# Mutating a minibinder against a putative conjugal transfer protein

The target is a putative conjugal transfer protein from an unclassified Marinobacter.

Target sequence, possibly a single domain: MLKTVTTALLMFTSMHVSADYPDCASEAAAEYSVPDKVFHALVLEAQANWEGKRNHHGPMGLYDLIIPIAADGVDAPESAVRSDPCVNYQAAAWWLMNQAGGNERDIWDAVATYYHGHKERDSYPMRDRVRAIYEQL

Starting binder sequence: MTEEERKIAEEALALAKEYLKVPDKDERNPKLRREVYYLMWYLGVEYEPDDPDDDEPLIEALEKYLKENS

In silico complex, binder last:
């Protein structure tokens, strides 16, 4: 029966695959005008290196210092920014575009600021990793 | 550290001291906290508290930053 695939698909969709780019991540990117492919790369970088790290929260691995500010920015409780994956994505997208300057600057300069702050540096390794992921998508 | 960065760090330290004196119920409390956190993020201050709800370590973090980047 060709439609047995539906059951198999449900079994596959129940797997905990870290490479997922869930609908609410794409919706968060759209809400804050992040180019979708850039945000997808940011999500994958976070899954690989920042999710679960000490003092980093949710699927985007948001750092403790940004949590109170981003929560205010997206009009959500801090607890939701930490623990609700969809609110966590919204907070990351908001931060990139409104605090790291994505609405005003080259998006890759904003990704650099997102990870490295405003301090002048000799290199931007996290921006470079995100850009490399972007180029593979 | 640039002179501008030093001024920002000294401002953040002063705000942190003011923030910690303000009662939790005071309407200024959440805005002061966000201002301190924003300035620390802007400067790239390392802040890894054991308890994210305990802001007492903000002073030590900023004093360490000022000393190590002088």
């Amino acid at each position: 029966m060709l439609k047995t695939v539906t059951t198999a698909l449900l079994m596959f969709t129940s797997m905990h695959v870290s490479a997922d780019y869930p609908d609410c991540a794409s919706e968060a990117a759209a809400e804050y005008s992040v180019p979708d492919k850039v945000f997808h790369a940011l999500v994958l970088e976070a899954q690989a290196n920042w999710e679960g790290k000490r003092n980093h929260h949710g699927p985007m691995g948001l750092y403790d210092l940004i949590i109170p500010i981003a929560a205010d920015g997206v009009d959500a409780p801090e607890s939701a920014v930490r623990s609700d994956p969809c609110v966590n994505y919204q907070a990351a997208a908001w931060w990139l575009m409104n605090q790291a300057g994505g609405n005003e600057r080259d998006i890759w300069d904003a990704v650099a600021t997102y990870y490295h702050g405003h301090k002048e540096r000799d290199s931007y390794p996290m921006r470079d990793r995100v850009r490399a992921i972007y180029e593979q998508l | 550290m640039t002179e501008e960065e030093r001024k920002i760090a000294e401002e953040a330290l002063a705000l942190a001291k003011e923030y910690l004196k303000v009662p939790d119920k005071d309407e200024r409390n959440p805005k002061l906290r966000r201002e301190v956190y924003y300035l620390m993020w802007y400067l790239g201050v390392e802040y890894e508290p054991d308890d994210p709800d305990d802001d007492e370590p903000l002073i030590e973090a900023l004093e360490k930053y000022l000393k190590e980047n002088s």

All structures and binding effects described here are computed predictions, not measurements.

## Met40Tyr

Met40, in the binder's second helix, rests against target Leu65. What happens to binding when it becomes tyrosine?

Predicted binding deteriorates, so methionine stays. Tyrosine still meets Leu65, but its rigid ring may fit less well than a flexible chain.

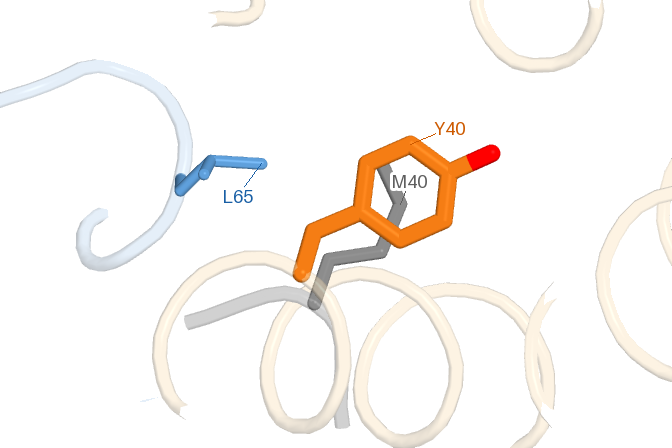
Met40Tyr beside target Leu65, with the old side chain in gray, the new one in orange and the target in blue. These views use one predicted model apiece and draw its polar contacts as dashes; the text counts only contacts that most of the models share.

## Leu43Gln

Leu43, in the same helix, only grazes target Lys119. Does the Leu43Gln variant bind more tightly than the best design so far?

Yes, it is predicted to, and Gln43 is carried forward. Glutamine is just as marginally in touch with Lys119, so contacts do not explain the gain. A polar group may simply suit the interface's edge.

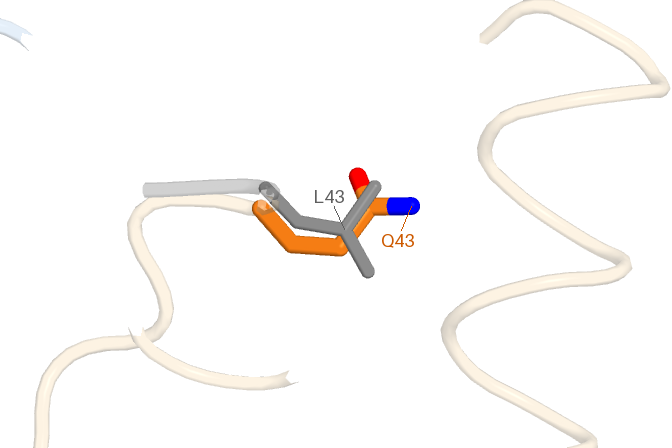
Leu43Gln, with no target residue near enough to be drawn.

## Arg33Gln, Tyr47Phe and Glu48Arg

Binder Arg33 forms a salt bridge with target Glu78. In the binder's loop, Tyr47 lies against target Leu65 and hydrogen-bonds through its backbone to Tyr63, while Glu48 pairs with target Arg54 and touches Asn55. Are these three mutations expected to increase affinity?

No; a large decrease is expected, and none is kept. The variant cannot be placed reliably on the target. Arg48 may repel Arg54, though this step cannot single out one cause.

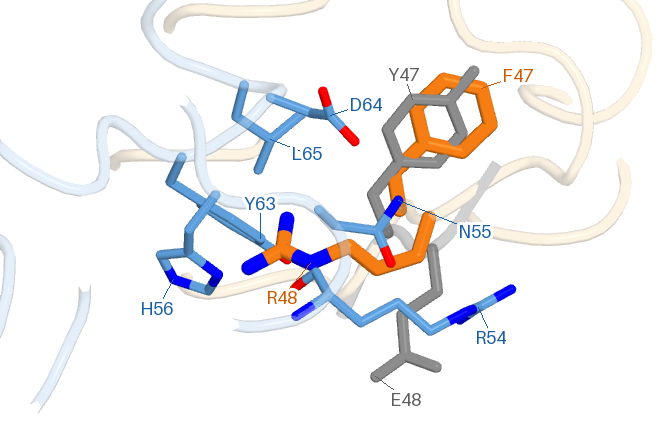
Glu48Arg and Tyr47Phe, overlaid on the earlier pose, with target Arg54, Asn55, Tyr63 and Leu65.

## Pro52Lys

Pro52, in the binder's loop, lightly brushes target Asp64 and Arg82. What happens to binding with lysine here?

Predicted binding falls sharply, and proline stays. No clear bound arrangement emerges. Proline's ring may hold the loop in shape, and lysine could also be repelled by Arg82.

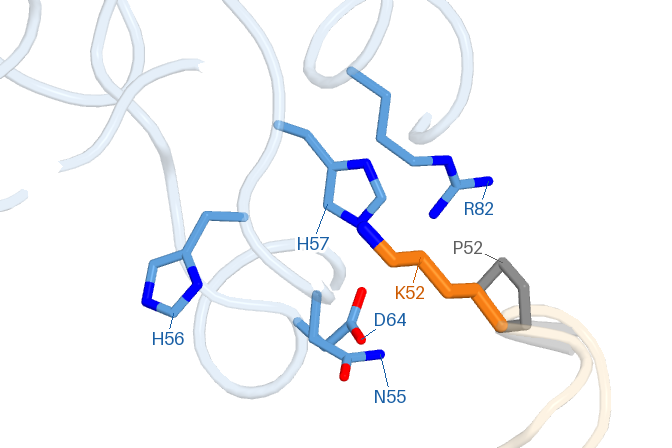
Pro52Lys, overlaid on the earlier pose, with target Asn55, Asp64 and Arg82.

## Trp41Tyr

Trp41 reaches from the binder's second helix to target Leu65, Ile66, Trp95, Thr113, Gly117 and His118. Does a tyrosine variant bind more tightly?

No; modelled binding is far weaker, and tryptophan remains. The binder's placement becomes uncertain. Tyrosine's smaller ring probably cannot fill this largely nonpolar pocket.

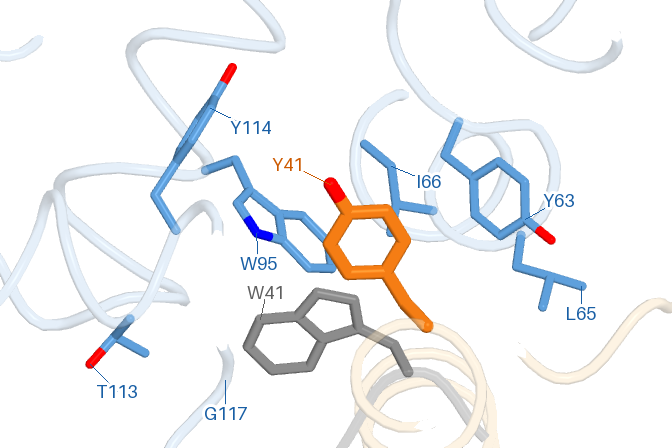
Trp41Tyr among target Leu65, Ile66, Trp95, Thr113 and Gly117.

## Glu48Leu

The binder's Glu48 pairs with target Arg54 and leans on Asn55. Is leucine here expected to increase affinity?

No; a steep decrease is expected, so glutamate stays. The modelled complex is unreliable. Leucine has no charge to offer Arg54, which suggests that the salt bridge helps anchor the loop.

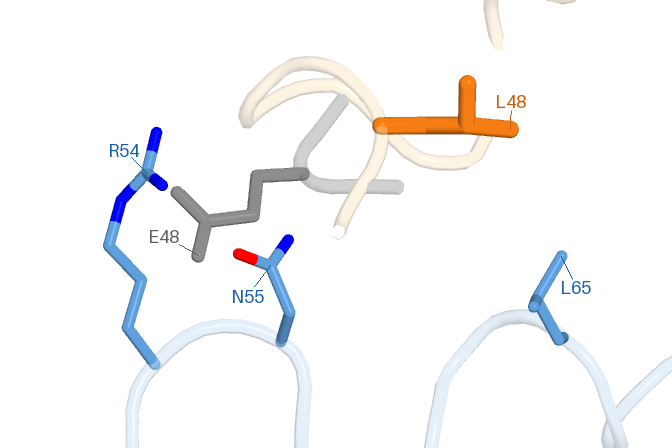
Glu48Leu, overlaid on the earlier pose, with target Arg54, Asn55 and Leu65.

## Met40Ile

What happens to binding when the binder's Met40, which lies against target Leu65, becomes isoleucine?

Predicted binding deteriorates greatly, leaving no dependable placement, and Met40 is retained. Both residues are nonpolar, so shape probably matters: isoleucine branches near the backbone and, like tyrosine, lacks methionine's slender flexibility.

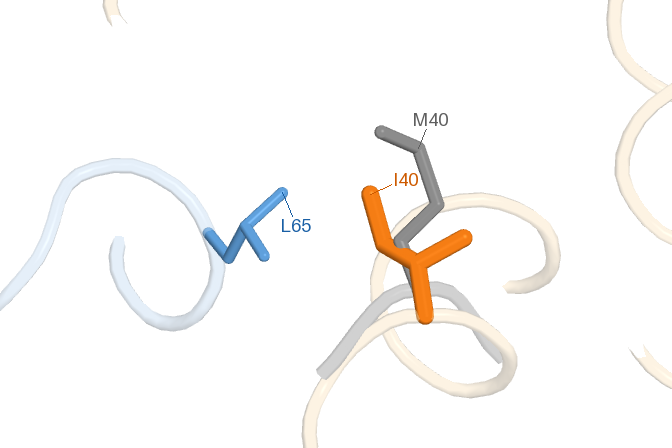
Met40Ile, overlaid on the earlier pose, beside target Leu65.

## Tyr37Ala

Tyr37, in the binder's second helix, covers target Asp64, Leu65 and Pro68. Does trimming it to alanine tighten binding?

No; computed binding is much weaker, and the mutation is dropped. The variant finds no convincing position. A methyl group presumably gives up the ring's packing and offers nothing in exchange.

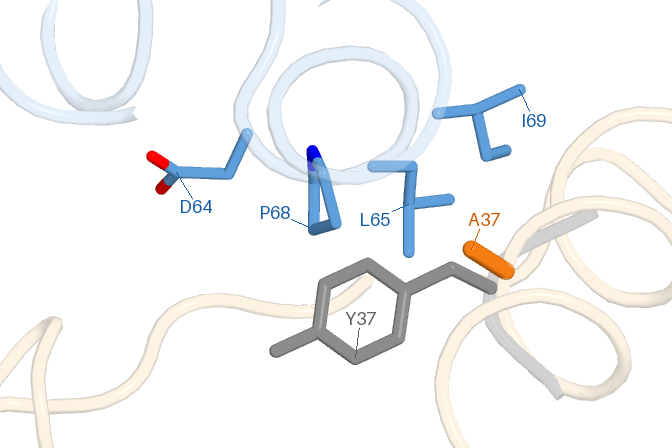
Tyr37Ala, overlaid on the earlier pose, with target Asp64, Leu65, Pro68 and Ile69.

## Asp50Gln

Asp50, in the binder's loop, also forms a salt bridge with target Arg54. Is glutamine expected to raise affinity?

No; a large drop is expected, and aspartate stays. The new contacts cannot be trusted. Glutamine can hydrogen-bond but is longer and neutral, so the negative charge may be what Arg54 needs.

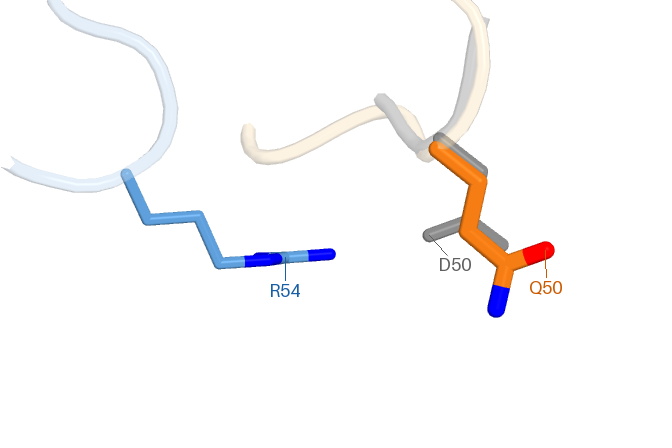
Asp50Gln, overlaid on the earlier pose, beside target Arg54.

## Glu46Pro

The binder's loop residue Glu46 makes only glancing contact with target Tyr63. What happens to binding when it becomes proline?

Predicted binding improves, and Pro46 joins Gln43 in the best design so far. Contact with Tyr63 remains faint, but binder Tyr37 now reaches target Ile69. Proline restricts the backbone and may steady the loop in a useful shape.

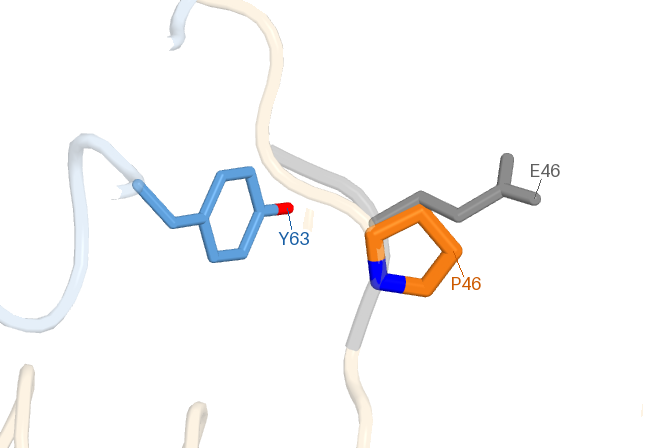
Glu46Pro beside target Tyr63.

## Arg34Gln, Asp50Met and Asp53Glu

Binder Arg34 lies across target Pro68 and Ile69 and pairs with Asp72. Binder Asp50 pairs with target Arg54, and binder Asp53 with target Arg82, close to the like-charged Glu78. Does the triple variant bind more tightly?

No; predicted binding is far weaker, and all three mutations are discarded. The complex is poorly defined. Losing the charges at positions 34 and 50 is a plausible cause, but the effects cannot be separated.

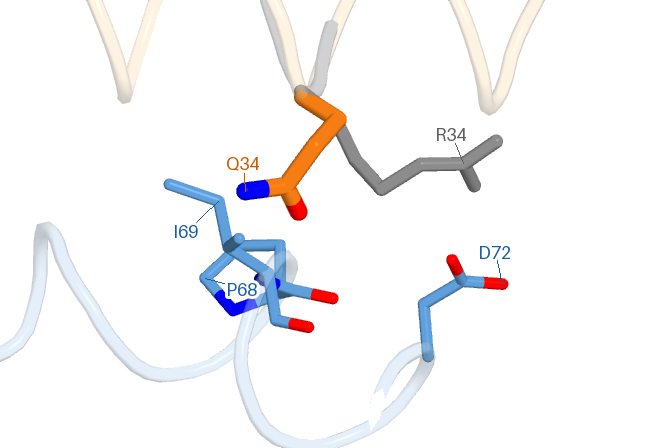
Arg34Gln, overlaid on the earlier pose, with target Pro68, Ile69 and Asp72.

## Gly44Ser

Gly44, just past the binder's second helix, has no lasting contact with the target. Is serine expected to increase affinity?

No; essentially no change is expected, so glycine stays. Ser44 hydrogen-bonds to target Arg121 and the backbone of His116. Binder Tyr42 gains a backbone hydrogen bond with target His118, and binder Tyr65 bonds to target Lys119. However, binder Asp53 loses its salt bridge to target Arg82, which may offset these gains.

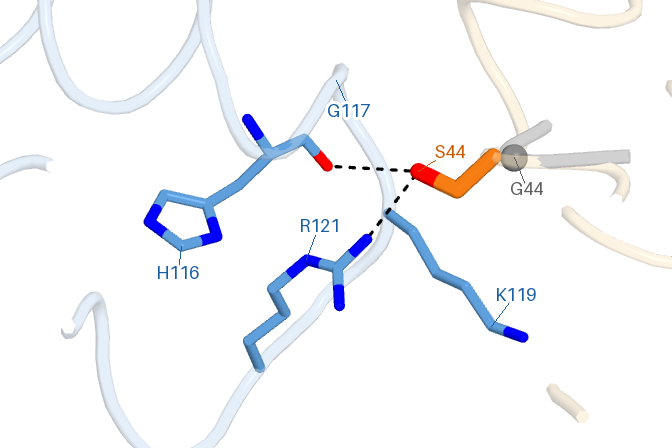
Gly44Ser with target His116, Gly117, Lys119 and Arg121.

## Tyr37Ser

Binder Tyr37 now sits against target Leu65, Pro68 and Ile69. What happens to binding when serine replaces it?

Predicted binding worsens greatly, and the mutation is not adopted. No reliable complex emerges. In this design, a small polar side chain apparently cannot make up for the lost ring.

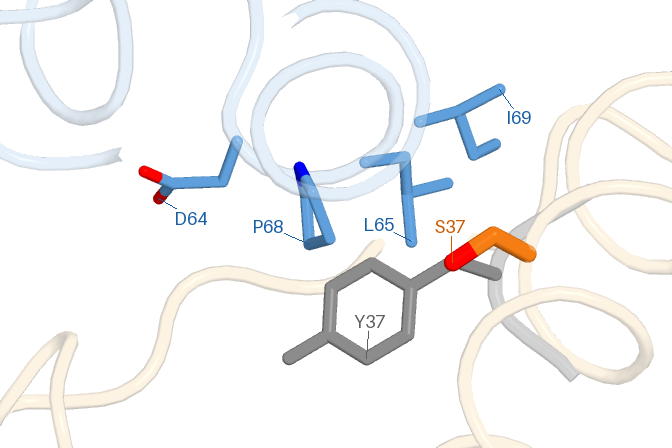
Tyr37Ser, overlaid on the earlier pose, with target Leu65, Pro68 and Ile69.

## Tyr37Lys

Does the binder hold more tightly when lysine replaces Tyr37 against target Leu65, Pro68 and Ile69?

No; modelled binding is much weaker, and tyrosine stays. The bound position is unclear, but pressing a charge against this nonpolar patch is probably costly.

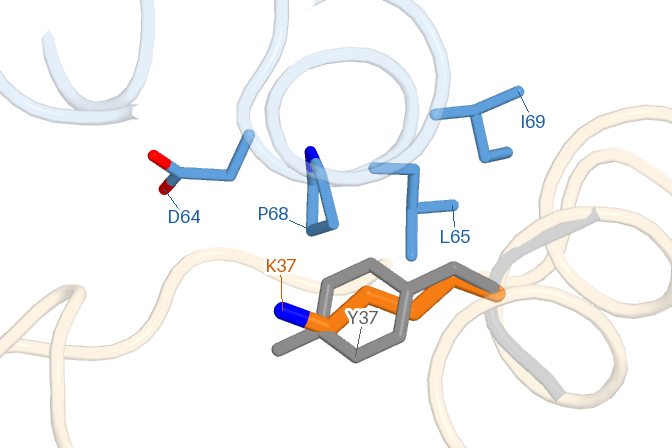
Tyr37Lys, overlaid on the earlier pose, with target Leu65, Pro68 and Ile69.

## Val22Ile, Tyr37Ser and Gly44Ser

The binder's loop residues Val22 and Gly44 make no consistent target contact, while Tyr37 covers target Leu65, Pro68 and Ile69. Are these mutations together expected to increase affinity?

Yes, an increase is expected, and all three are carried forward. Ser37 hydrogen-bonds to the backbone of target Leu65 and touches Leu65 and Ile69. Ser44 again bonds to target His116 and Arg121, and binder Tyr65 to target Lys119. Binder Arg33 loses its salt bridge to target Glu78, binder Asp53 escapes that residue's like charge, and binder Trp41 loses touch with target Leu65.

Alone, Tyr37Ser is predicted to be very harmful and Gly44Ser neutral, so the mutations seem to depend on one another. Perhaps the binder settles differently, letting the short serine reach the backbone. Ile22 has no steady target contact, and its role is unexplained.

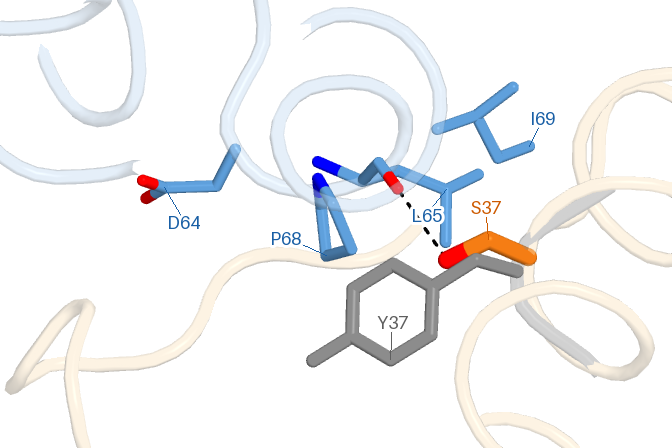
Tyr37Ser with target Asp64, Leu65, Pro68 and Ile69.

## Arg33Tyr, Pro49Glu and Tyr65Lys

Binder Arg33 rests on target Pro68. Binder Pro49 touches target Asp64 and hydrogen-bonds through its backbone to Asn55, while Tyr65, in the binder's third helix, bonds to target Lys119. What happens to binding when all three change?

Predicted binding deteriorates severely, and none is kept. The binder cannot be positioned with confidence. Glu49 may loosen the loop and repel Asp64, and Lys65 may repel Lys119, but no single cause is isolated.

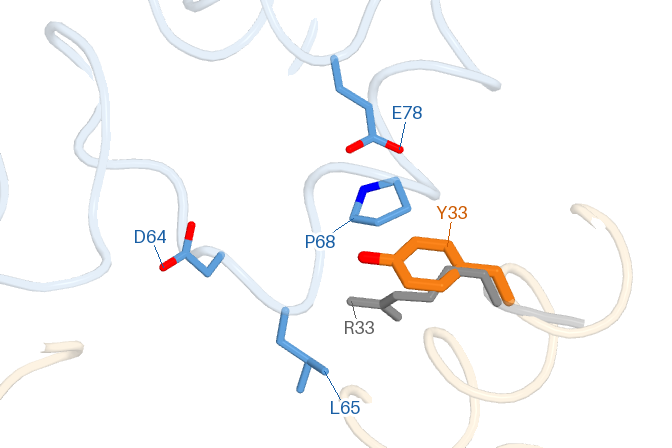
Arg33Tyr, overlaid on the earlier pose, with target Asp64, Leu65, Pro68 and Glu78.

## Arg34Lys

Arg34, in the binder's second helix, lies along target Pro68, Ile69 and Asp72, forming a salt bridge with the aspartate. Does a lysine variant bind more tightly?

No; predicted binding is far weaker, so arginine stays. Lysine keeps the salt bridge and touches Pro68 and Ile69, but no longer nestles against Asp72. Other contacts come and go: binder Trp41, for example, trades target Gly117 for Gln99, and binder Arg33 leaves target Pro68. Arginine's broad, flat tip may seat the helix better, though the contacts hardly explain so large a loss.

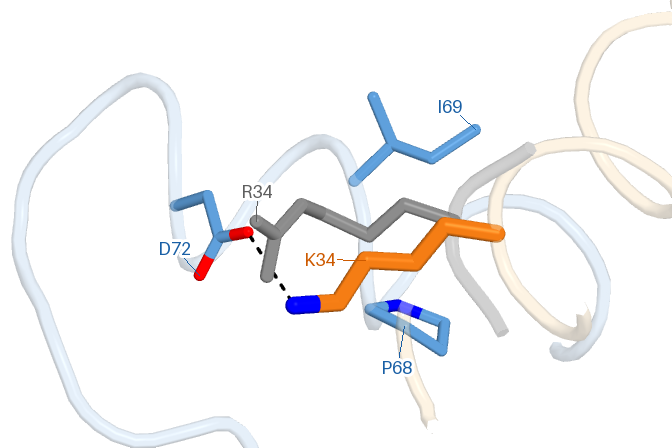
Arg34Lys with target Pro68, Ile69 and Asp72.

## Pro49Asp

Binder Pro49 touches target Asp64 and makes a backbone hydrogen bond to Asn55. Is aspartate here expected to increase affinity?

No; a decrease is expected, and proline remains. Asp49 keeps both contacts but brings a negative charge beside Asp64, and binder Asp53 loses its salt bridge to target Arg82. Repulsion and a looser loop probably outweigh new backbone hydrogen bonds between binder Tyr42 and target His118 and Lys119.

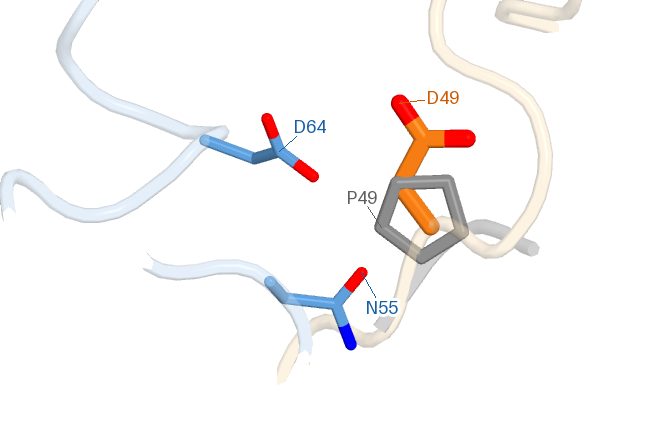
Pro49Asp with target Asn55 and Asp64.

## Leu39Lys, Gln43Leu and Glu48Met

In the binder, Leu39 has no persistent target contact, Gln43 skims target Lys119, and Glu48 holds target Arg54 by a salt bridge and a backbone hydrogen bond. What happens to binding with these three mutations?

Predicted binding drops steeply, with no trustworthy placement, and the set is discarded. It removes the charge at position 48 and reverses the favorable Leu43Gln. Both may contribute, and the effect of Lys39 is unknown.

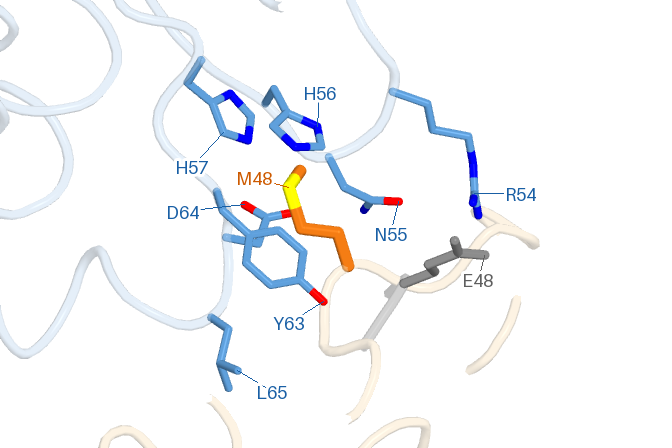
Glu48Met, overlaid on the earlier pose, with target Arg54, Asn55, Tyr63 and Asp64.

## The final design and what the target favors

The best design overall carries Val22Ile, Tyr37Ser, Leu43Gln, Gly44Ser and Glu46Pro. It is predicted to bind far better than the starting design, with a confidently modelled interface.

Final binder sequence: MTEEERKIAEEALALAKEYLKIPDKDERNPKLRREVSYLMWYQSVPYEPDDPDDDEPLIEALEKYLKENS

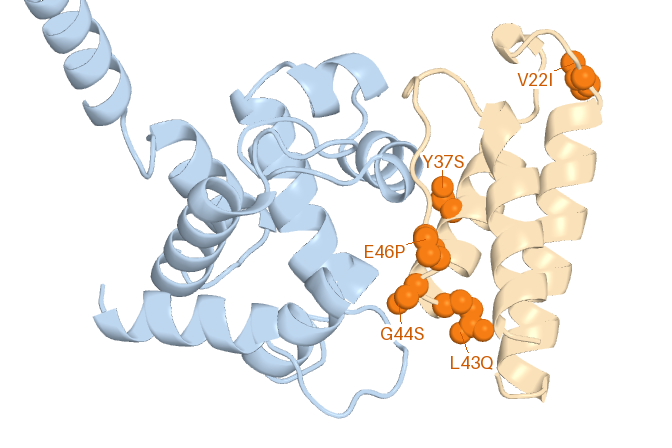
The final complex, with the target in pale blue, the binder in pale orange and the changed side chains as orange spheres.

Along the binder's second helix, the predictions favor specific shapes: tryptophan at 41 for the pocket around target Ile66 and Trp95, flexible methionine at 40 against target Leu65, and arginine at 34 across target Pro68, Ile69 and Asp72. Even conservative replacements at these positions fare much worse.

In the following loop, they favor acidic side chains facing the target's arginines, with binder Glu48 and Asp50 at Arg54 and, less directly tested, binder Asp53 at Arg82. Prolines are preferred at 46, 49 and 52, probably for stiffness, and polar glutamine is preferred to leucine at nearby position 43.

Binder position 37 accepts either a packing tyrosine or a hydrogen-bonding serine, but serine is favored only alongside Ile22 and Ser44, so a mutation's value can depend on its companions. The predictions argue against shrinking or charging position 37 on its own, removing the negative charges facing target Arg54, or placing an acid beside target Asp64.